Designing a minibinder against a bacterial dUTPase

The site on this bacterial deoxyuridine 5'-triphosphate nucleotidohydrolase (dUTPase) is made mostly of strands and loops, with greasy side chains lying among exposed backbone groups. A helical binder has to cover the first while finding hydrogen-bond partners for the second. Nothing here has been made or assayed, and all structures and outcomes are computed.

Target: MTIVLQFRRVRPEQDADIPLPRYMTVGASGMDLAAAVTDPIVVKPGEIVLIPTGFAIAVPEGYEAQIRPRSGLASRHGIGLVNSPGTVDADYRGEIRIPIINLGKAPYTIQRGDRIAQMVIAPVCRPTTALVTSLDETDRDAGGFGHTGRGQDSEPPTGRMP

Starting binder, 78 residues: GDPNAMDDEEKEIMAKAVRNLFEFTLAEAKAAGLTDEQILAMFERNLISGLKQYAGDNKRIWRFALDKGRQLARAYLQ

The two are predicted to dock like this:
Amino acid sequence: MTIVLQFRRVRPEQDADIPLPRYMTVGASGMDLAAAVTDPIVVKPGEIVLIPTGFAIAVPEGYEAQIRPRSGLASRHGIGLVNSPGTVDADYRGEIRIPIINLGKAPYTIQRGDRIAQMVIAPVCRPTTALVTSLDETDRDAGGFGHTGRGQDSEPPTGRMP
Amino acid sequence: GDPNAMDDEEKEIMAKAVRNLFEFTLAEAKAAGLTDEQILAMFERNLISGLKQYAGDNKRIWRFALDKGRQLARAYLQ
Repeated sequence: MTIVLQFRRVRPEQDADIPLPRYMTVGASGMDLAAAVTDPIVVKPGEIVLIPTGFAIAVPEGYEAQIRPRSGLASRHGIGLVNSPGTVDADYRGEIRIPIINLGKAPYTIQRGDRIAQMVIAPVCRPTTALVTSLDETDRDAGGFGHTGRGQDSEPPTGRMP
Repeated sequence: GDPNAMDDEEKEIMAKAVRNLFEFTLAEAKAAGLTDEQILAMFERNLISGLKQYAGDNKRIWRFALDKGRQLARAYLQ
């Protein structure tokens, strides 16, 4: 089965030099997204900036696009993404913009063409819903910042994975 | 020292980052018409996502950042 991801350049004359995203290795699960900034953007420690990619996409029905961090950026420079993994719904046609946060100690400069995120295309399940009177018991409790006003757990979630 | 310890500069940067993340989340969520409870849930998800990307298994960074996030959430609800 062939899945086609259509890309549209939001600014075709300005961004013709930004390459179409592609898988960089045979085993890659995602495509790299490049920064379509006109001029370099400095992201100071603790700051968030939205970086344009120059592309809108049409995600096929039954799929979603997930925006994930590029592996080396976080470990070497402290650069992360807000709302990772981000989801681009199948009906979104606006420009994909990457919310970059600098969690490092030094300013980080994003230059035009820098690969700043990766995009993964994944199938989605659209189940039928059913209302029930009870659910199977589980060991997981329900905690959070605003759930009951009594969520005081400062530890990472129990669902943490290697 | 302790390779996992936070110095004063790292604490200041992290506190700033958590505040900026809260403000970013609030702006996006209010534009979407979300309730306060939904806003705080979104903030928590964004904070945990950032910590997974940055902090790895560093419990001191997790504790510090989550404590700052809790403080912001409580101040917002007052």

Edits are always to the binder, and each candidate is built on and compared with the best design so far.

I'd call Glu44Arg a predicted winner for binding. Neither side chain at this helix 2 position touches the target steadily, although binder Asn20 gains packing on target Ile48. The contacts do not show how reversing the charge helps. The edit is carried forward.

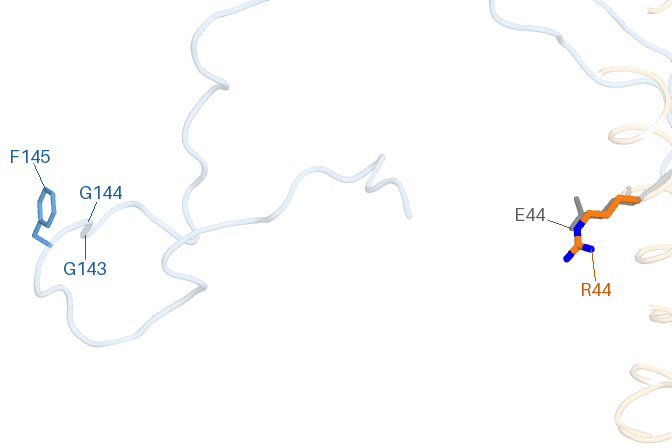
Glu44Arg near target Gly143, Gly144 and Phe145, with the old side chain gray, the new one orange and target residues blue. Dashes in these pictures mark polar contacts in a single prediction; some don't hold up in repeat predictions, and the text doesn't count them.

The model suggests that Glu10Gln leaves affinity about where it was. In helix 1, the glutamate packs on target Lys105, while the neutral glutamine only grazes it. That contact seems to matter little, and the edit is not kept.

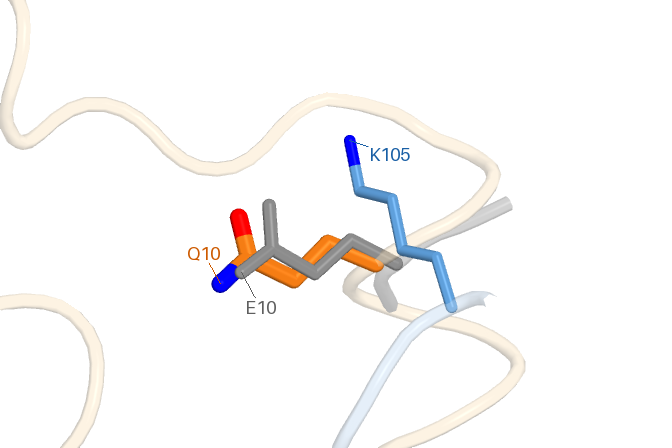
Glu10Gln with target Lys105.

Asn20Thr + Ile39Phe + Ile48Ala sharply weakens predicted binding. Thr20 retains the hydrogen bond to the backbone of target Gly46 and packs on target Glu47 as well as Ile48, but binder Ala17 loses its contact with Gly46. Binder positions 39 and 48, in helix 2, have no steady target contact before or after. No single edit can be blamed.

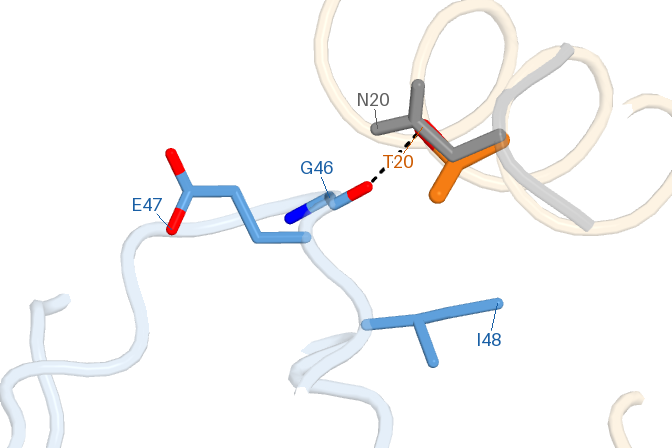
Asn20Thr with target Gly46, Glu47 and Ile48.

Met14His + Asn46Lys + Tyr54Ile sends computed binding far below the best design so far. Position 14 in helix 1 loses a faint touch on target Leu103. In helix 2, Lys46 still packs on target Val82 and now hydrogen-bonds to Asn83. Ile54 packs on target Leu103 but has no polar group to repeat the tyrosine's bond to that residue's backbone. Binder Asp7 also loses its salt bridge to target Lys105, so the lost polar links may explain the drop.

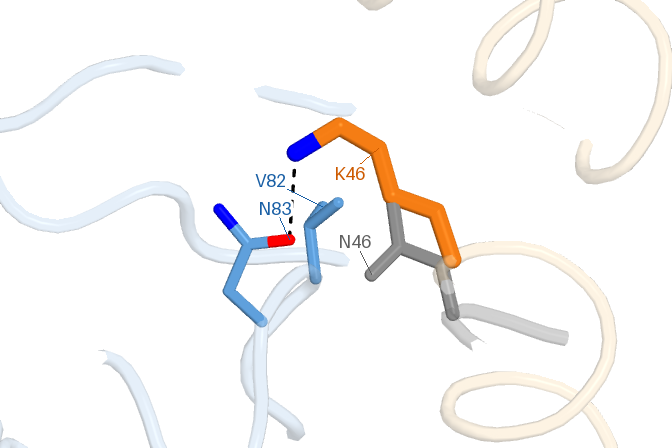
Asn46Lys with target Val82 and Asn83.

Following Asp7Ala + Asn20Tyr + Gln53Leu, the target is expected to be bound far more weakly. The model cannot place this candidate reliably. The original residues hold a salt bridge to target Lys105 and hydrogen bonds to the backbones of Gly46 and Leu81, respectively, and replacing all of them together plausibly removes too much anchoring.

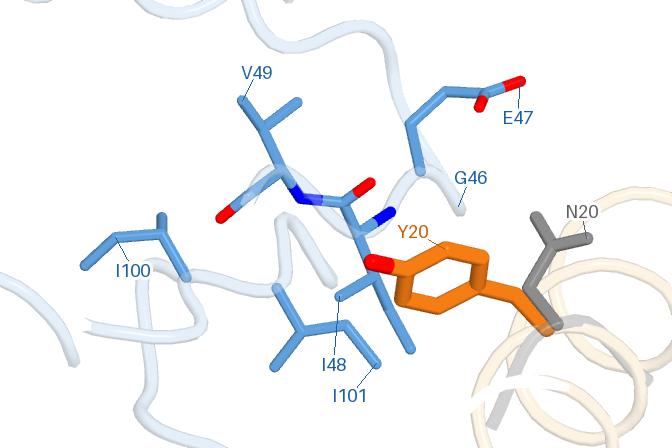
Asn20Tyr laid onto the earlier design's pose, with target Gly46 to Val49, Ile100 and Ile101.

Per the model, Ile39Phe + Lys52Glu + Tyr54His probably boosts affinity. Positions 39 and 52 make no steady target contact in either form. His54, like tyrosine and unlike isoleucine, both packs on target Leu103 and hydrogen-bonds to its backbone. A polar ring seems to suit this spot, but the contacts do not explain the gain or say which edit supplies it. All three are carried forward.

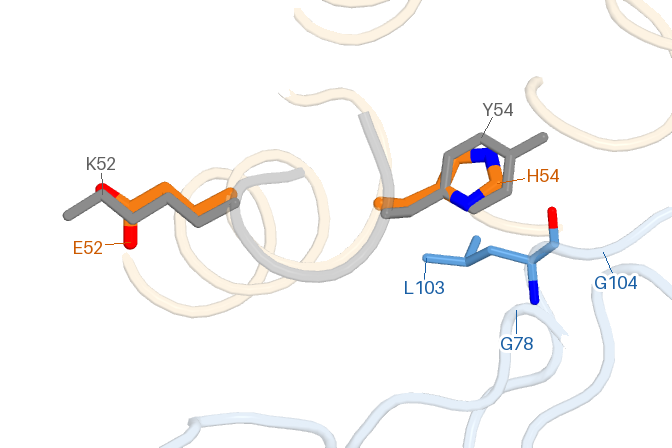
Tyr54His and Lys52Glu with target Gly78, Leu103 and Gly104.

I'd call Gln53Met a predicted loser for binding. The glutamine in helix 2 hydrogen-bonds to the backbone of target Leu81, whereas methionine only packs on Leu81 and Pro69. As this edit stands alone, it is good evidence that greasy contact does not make up for the bond.

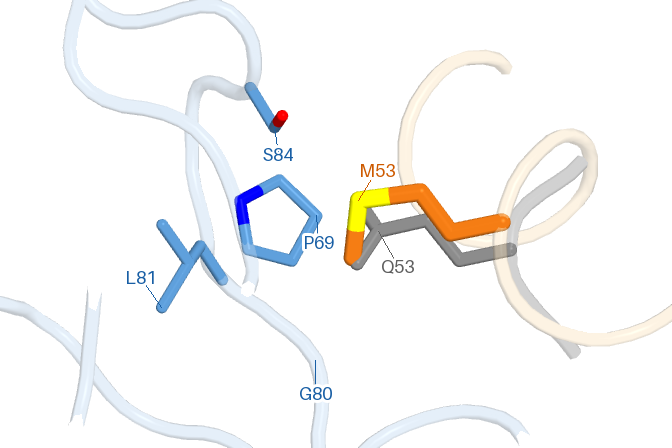
Gln53Met with target Pro69, Gly80, Leu81 and Ser84.

The model suggests that Asn20Gln + Phe24Val + Glu28Asp, all in helix 1, leaves affinity far lower. No dependable pose emerges. Phe24 covers target Ile48, Leu50, Val82 and Pro99, a patch that valine is probably too small to span, and the longer Gln20 may misplace the amide that bonds to target Gly46. Glu28 has no steady contact to lose.

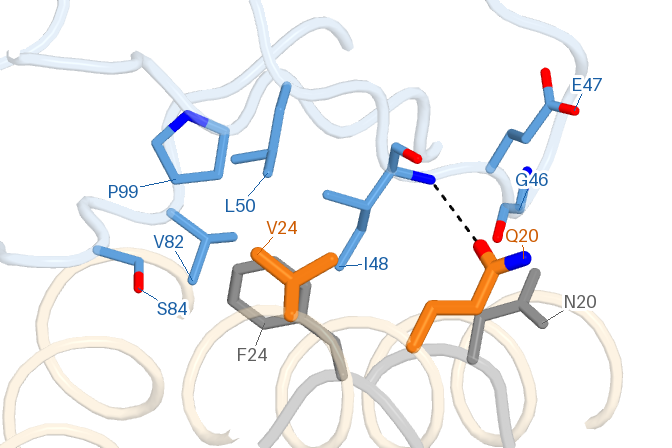
Phe24Val and Asn20Gln with target Gly46, Glu47, Ile48, Leu50, Val82, Ser84 and Pro99.

Ile13Pro + Asn20Asp + Asn46Gln greatly weakens predicted binding, and the pose is again uncertain. Proline may distort helix 1 where Ile13 packs on target Pro45 and Lys105. Aspartate lacks asparagine's side-chain hydrogen-bond donor, and Gln46 lengthens a residue that rests on target Val82 and Asn83. Any of these could contribute.

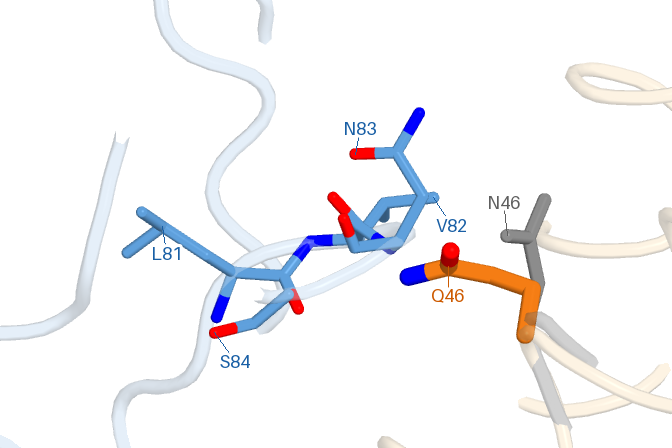
Asn46Gln laid onto the earlier design's pose, with target Leu81, Val82, Asn83 and Ser84.

Glu10Gln, on the updated binder, leaves computed binding roughly level with the best design so far. Here Glu10 both packs on target Lys105 and forms a salt bridge with it, while glutamine only packs. This bridge appears dispensable, and the edit is not kept.

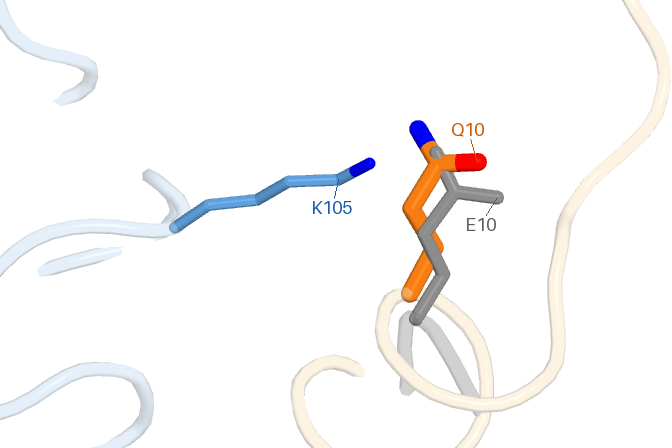
Glu10Gln on the updated binder, with target Lys105.

Following Lys16Tyr + Phe24Trp + Ser49Met, the target is expected to be bound much less well. Tyr16 packs on target Gly46 as lysine does. The bulkier Trp24 loses target Leu50, and binder Leu21 loses target Ile48, hinting at a poorer fit. In helix 2, Met49 trades serine's hydrogen bond to the backbone of target Ser84 for packing on Asn83.

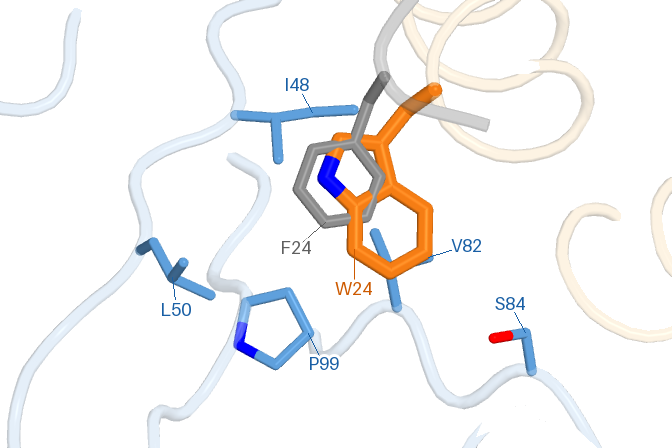
Phe24Trp with target Ile48, Leu50, Val82, Ser84 and Pro99.

Per the model, Glu10Gln + Gly50Val + Leu66Met probably raises affinity. Gly50 in helix 2 hardly reaches target Leu103, while valine packs on both Ile101 and Leu103. Binder Met14 also settles on Leu103, and binder Glu9 on target Lys105. Gln10 keeps its packing without the salt bridge, and position 66 in helix 3 has no steady contact either way. Filling a hydrophobic gap with valine is the likeliest cause, though it is not tested alone. All three are carried forward.

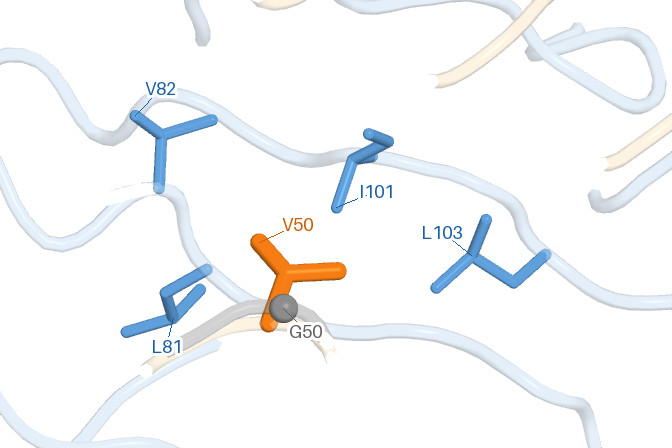
Gly50Val with target Leu81, Val82, Ile101 and Leu103.

I'd call Ala17Gln + Met42Thr + Asn46Met a heavy loser for predicted binding. It yields no trustworthy pose. Ala17 sits against target Gly46, where glutamine may not fit, and Met42 only brushes target Ser84. Asn46 by now packs on target Val82 and hydrogen-bonds to the backbone of Ser84, a bond methionine is ill suited to make.

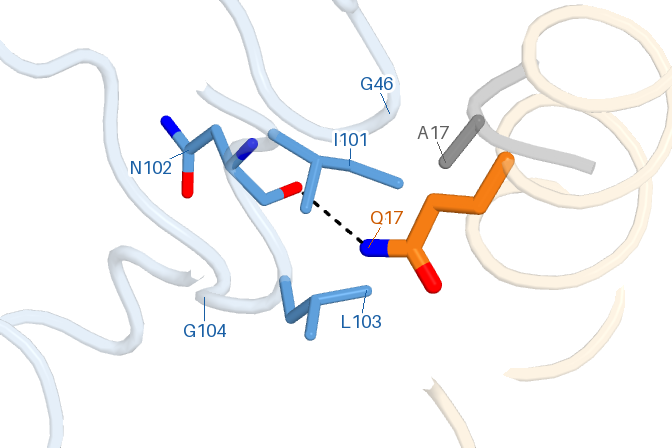
Ala17Gln with target Gly46, Ile101, Asn102, Leu103 and Gly104.

The model suggests that Gln10Glu + Arg60Asp + Gln71Glu leaves affinity essentially unchanged. Position 10 packs on target Lys105 either way, and the two helix 3 positions have no steady target contact. The added negative charge brings no evident benefit, and the edits are not kept.

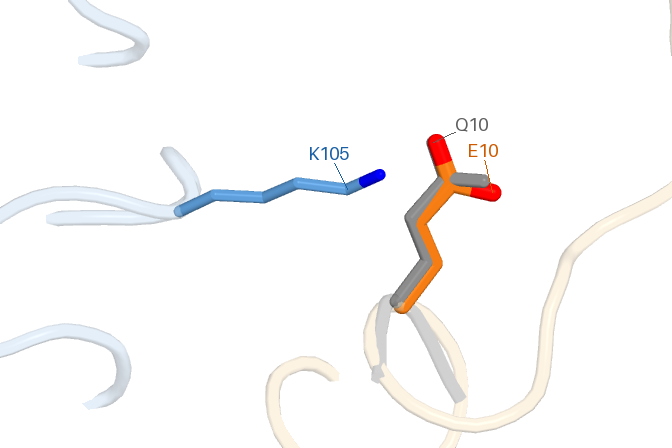
Gln10Glu with target Lys105.

Gln10His + Asn20His + Val50Ala severely weakens predicted binding. Both histidines keep their predecessors' contacts, but Ala50 loses target Ile101 and scarcely reaches Leu103. The binder shifts, with its His54 regaining a hydrogen bond to the backbone of target Leu103 and its Glu9 leaving target Lys105. The result fits a role for valine's bulk, although the histidines may share the blame.

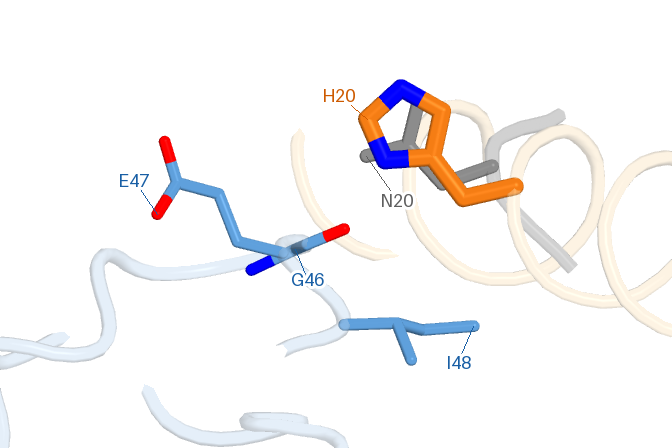
Asn20His with target Gly46, Glu47 and Ile48.

Ile13Pro + Lys16His + Ala17Pro puts computed binding far below the best design so far. Pro13 loses isoleucine's packing on target Pro45, Leu103 and Lys105. His16 only skims target Gly46, though Pro17 still packs there. Binder Asp7, Glu9 and Gln10 all let go of target Lys105. Prolines cannot donate helical backbone hydrogen bonds, so they probably disrupt the start of helix 1.

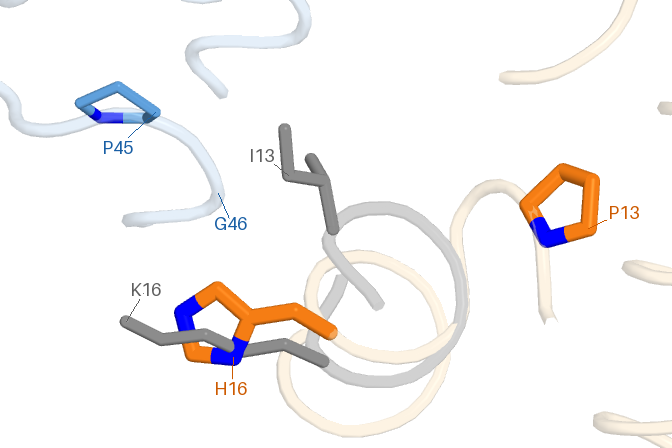
Ile13Pro and Lys16His with target Pro45 and Gly46, the old binder laid onto the new pose.

The best design overall carries Glu10Gln + Ile39Phe + Glu44Arg + Gly50Val + Lys52Glu + Tyr54His + Leu66Met. It has a confidently modelled interface and is predicted to bind far better than the start.

Final binder: GDPNAMDDEQKEIMAKAVRNLFEFTLAEAKAAGLTDEQFLAMFRRNLISVLEQHAGDNKRIWRFAMDKGRQLARAYLQ

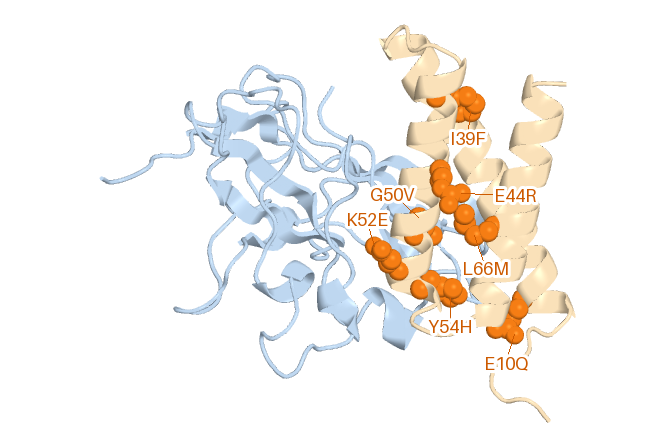
The final complex, target pale blue and binder pale orange, with side chains that differ from the start as orange spheres.

The predictions favor well-fitted hydrophobic side chains on binder helices 1 and 2: Phe24 and Leu21 over the patch around target Ile48 and Val82, Val50 against Ile101 and Leu103, and Ile13 against Pro45, Leu103 and Lys105. They also favor binder amides that reach the target's backbone, with Asn20 at Gly46, Asn46 at Ser84 and Gln53 at Leu81. Of all these, only Gln53 is tested alone. On the binder, a polar ring suits position 54, small Ala17 fits against target Gly46, Asp7 pairs with target Lys105, and position 10 takes glutamate or glutamine. The predictions argue against prolines in helix 1, resizing Phe24, shrinking Val50 and trading hydrogen bonds to the target's backbone for greasy contact.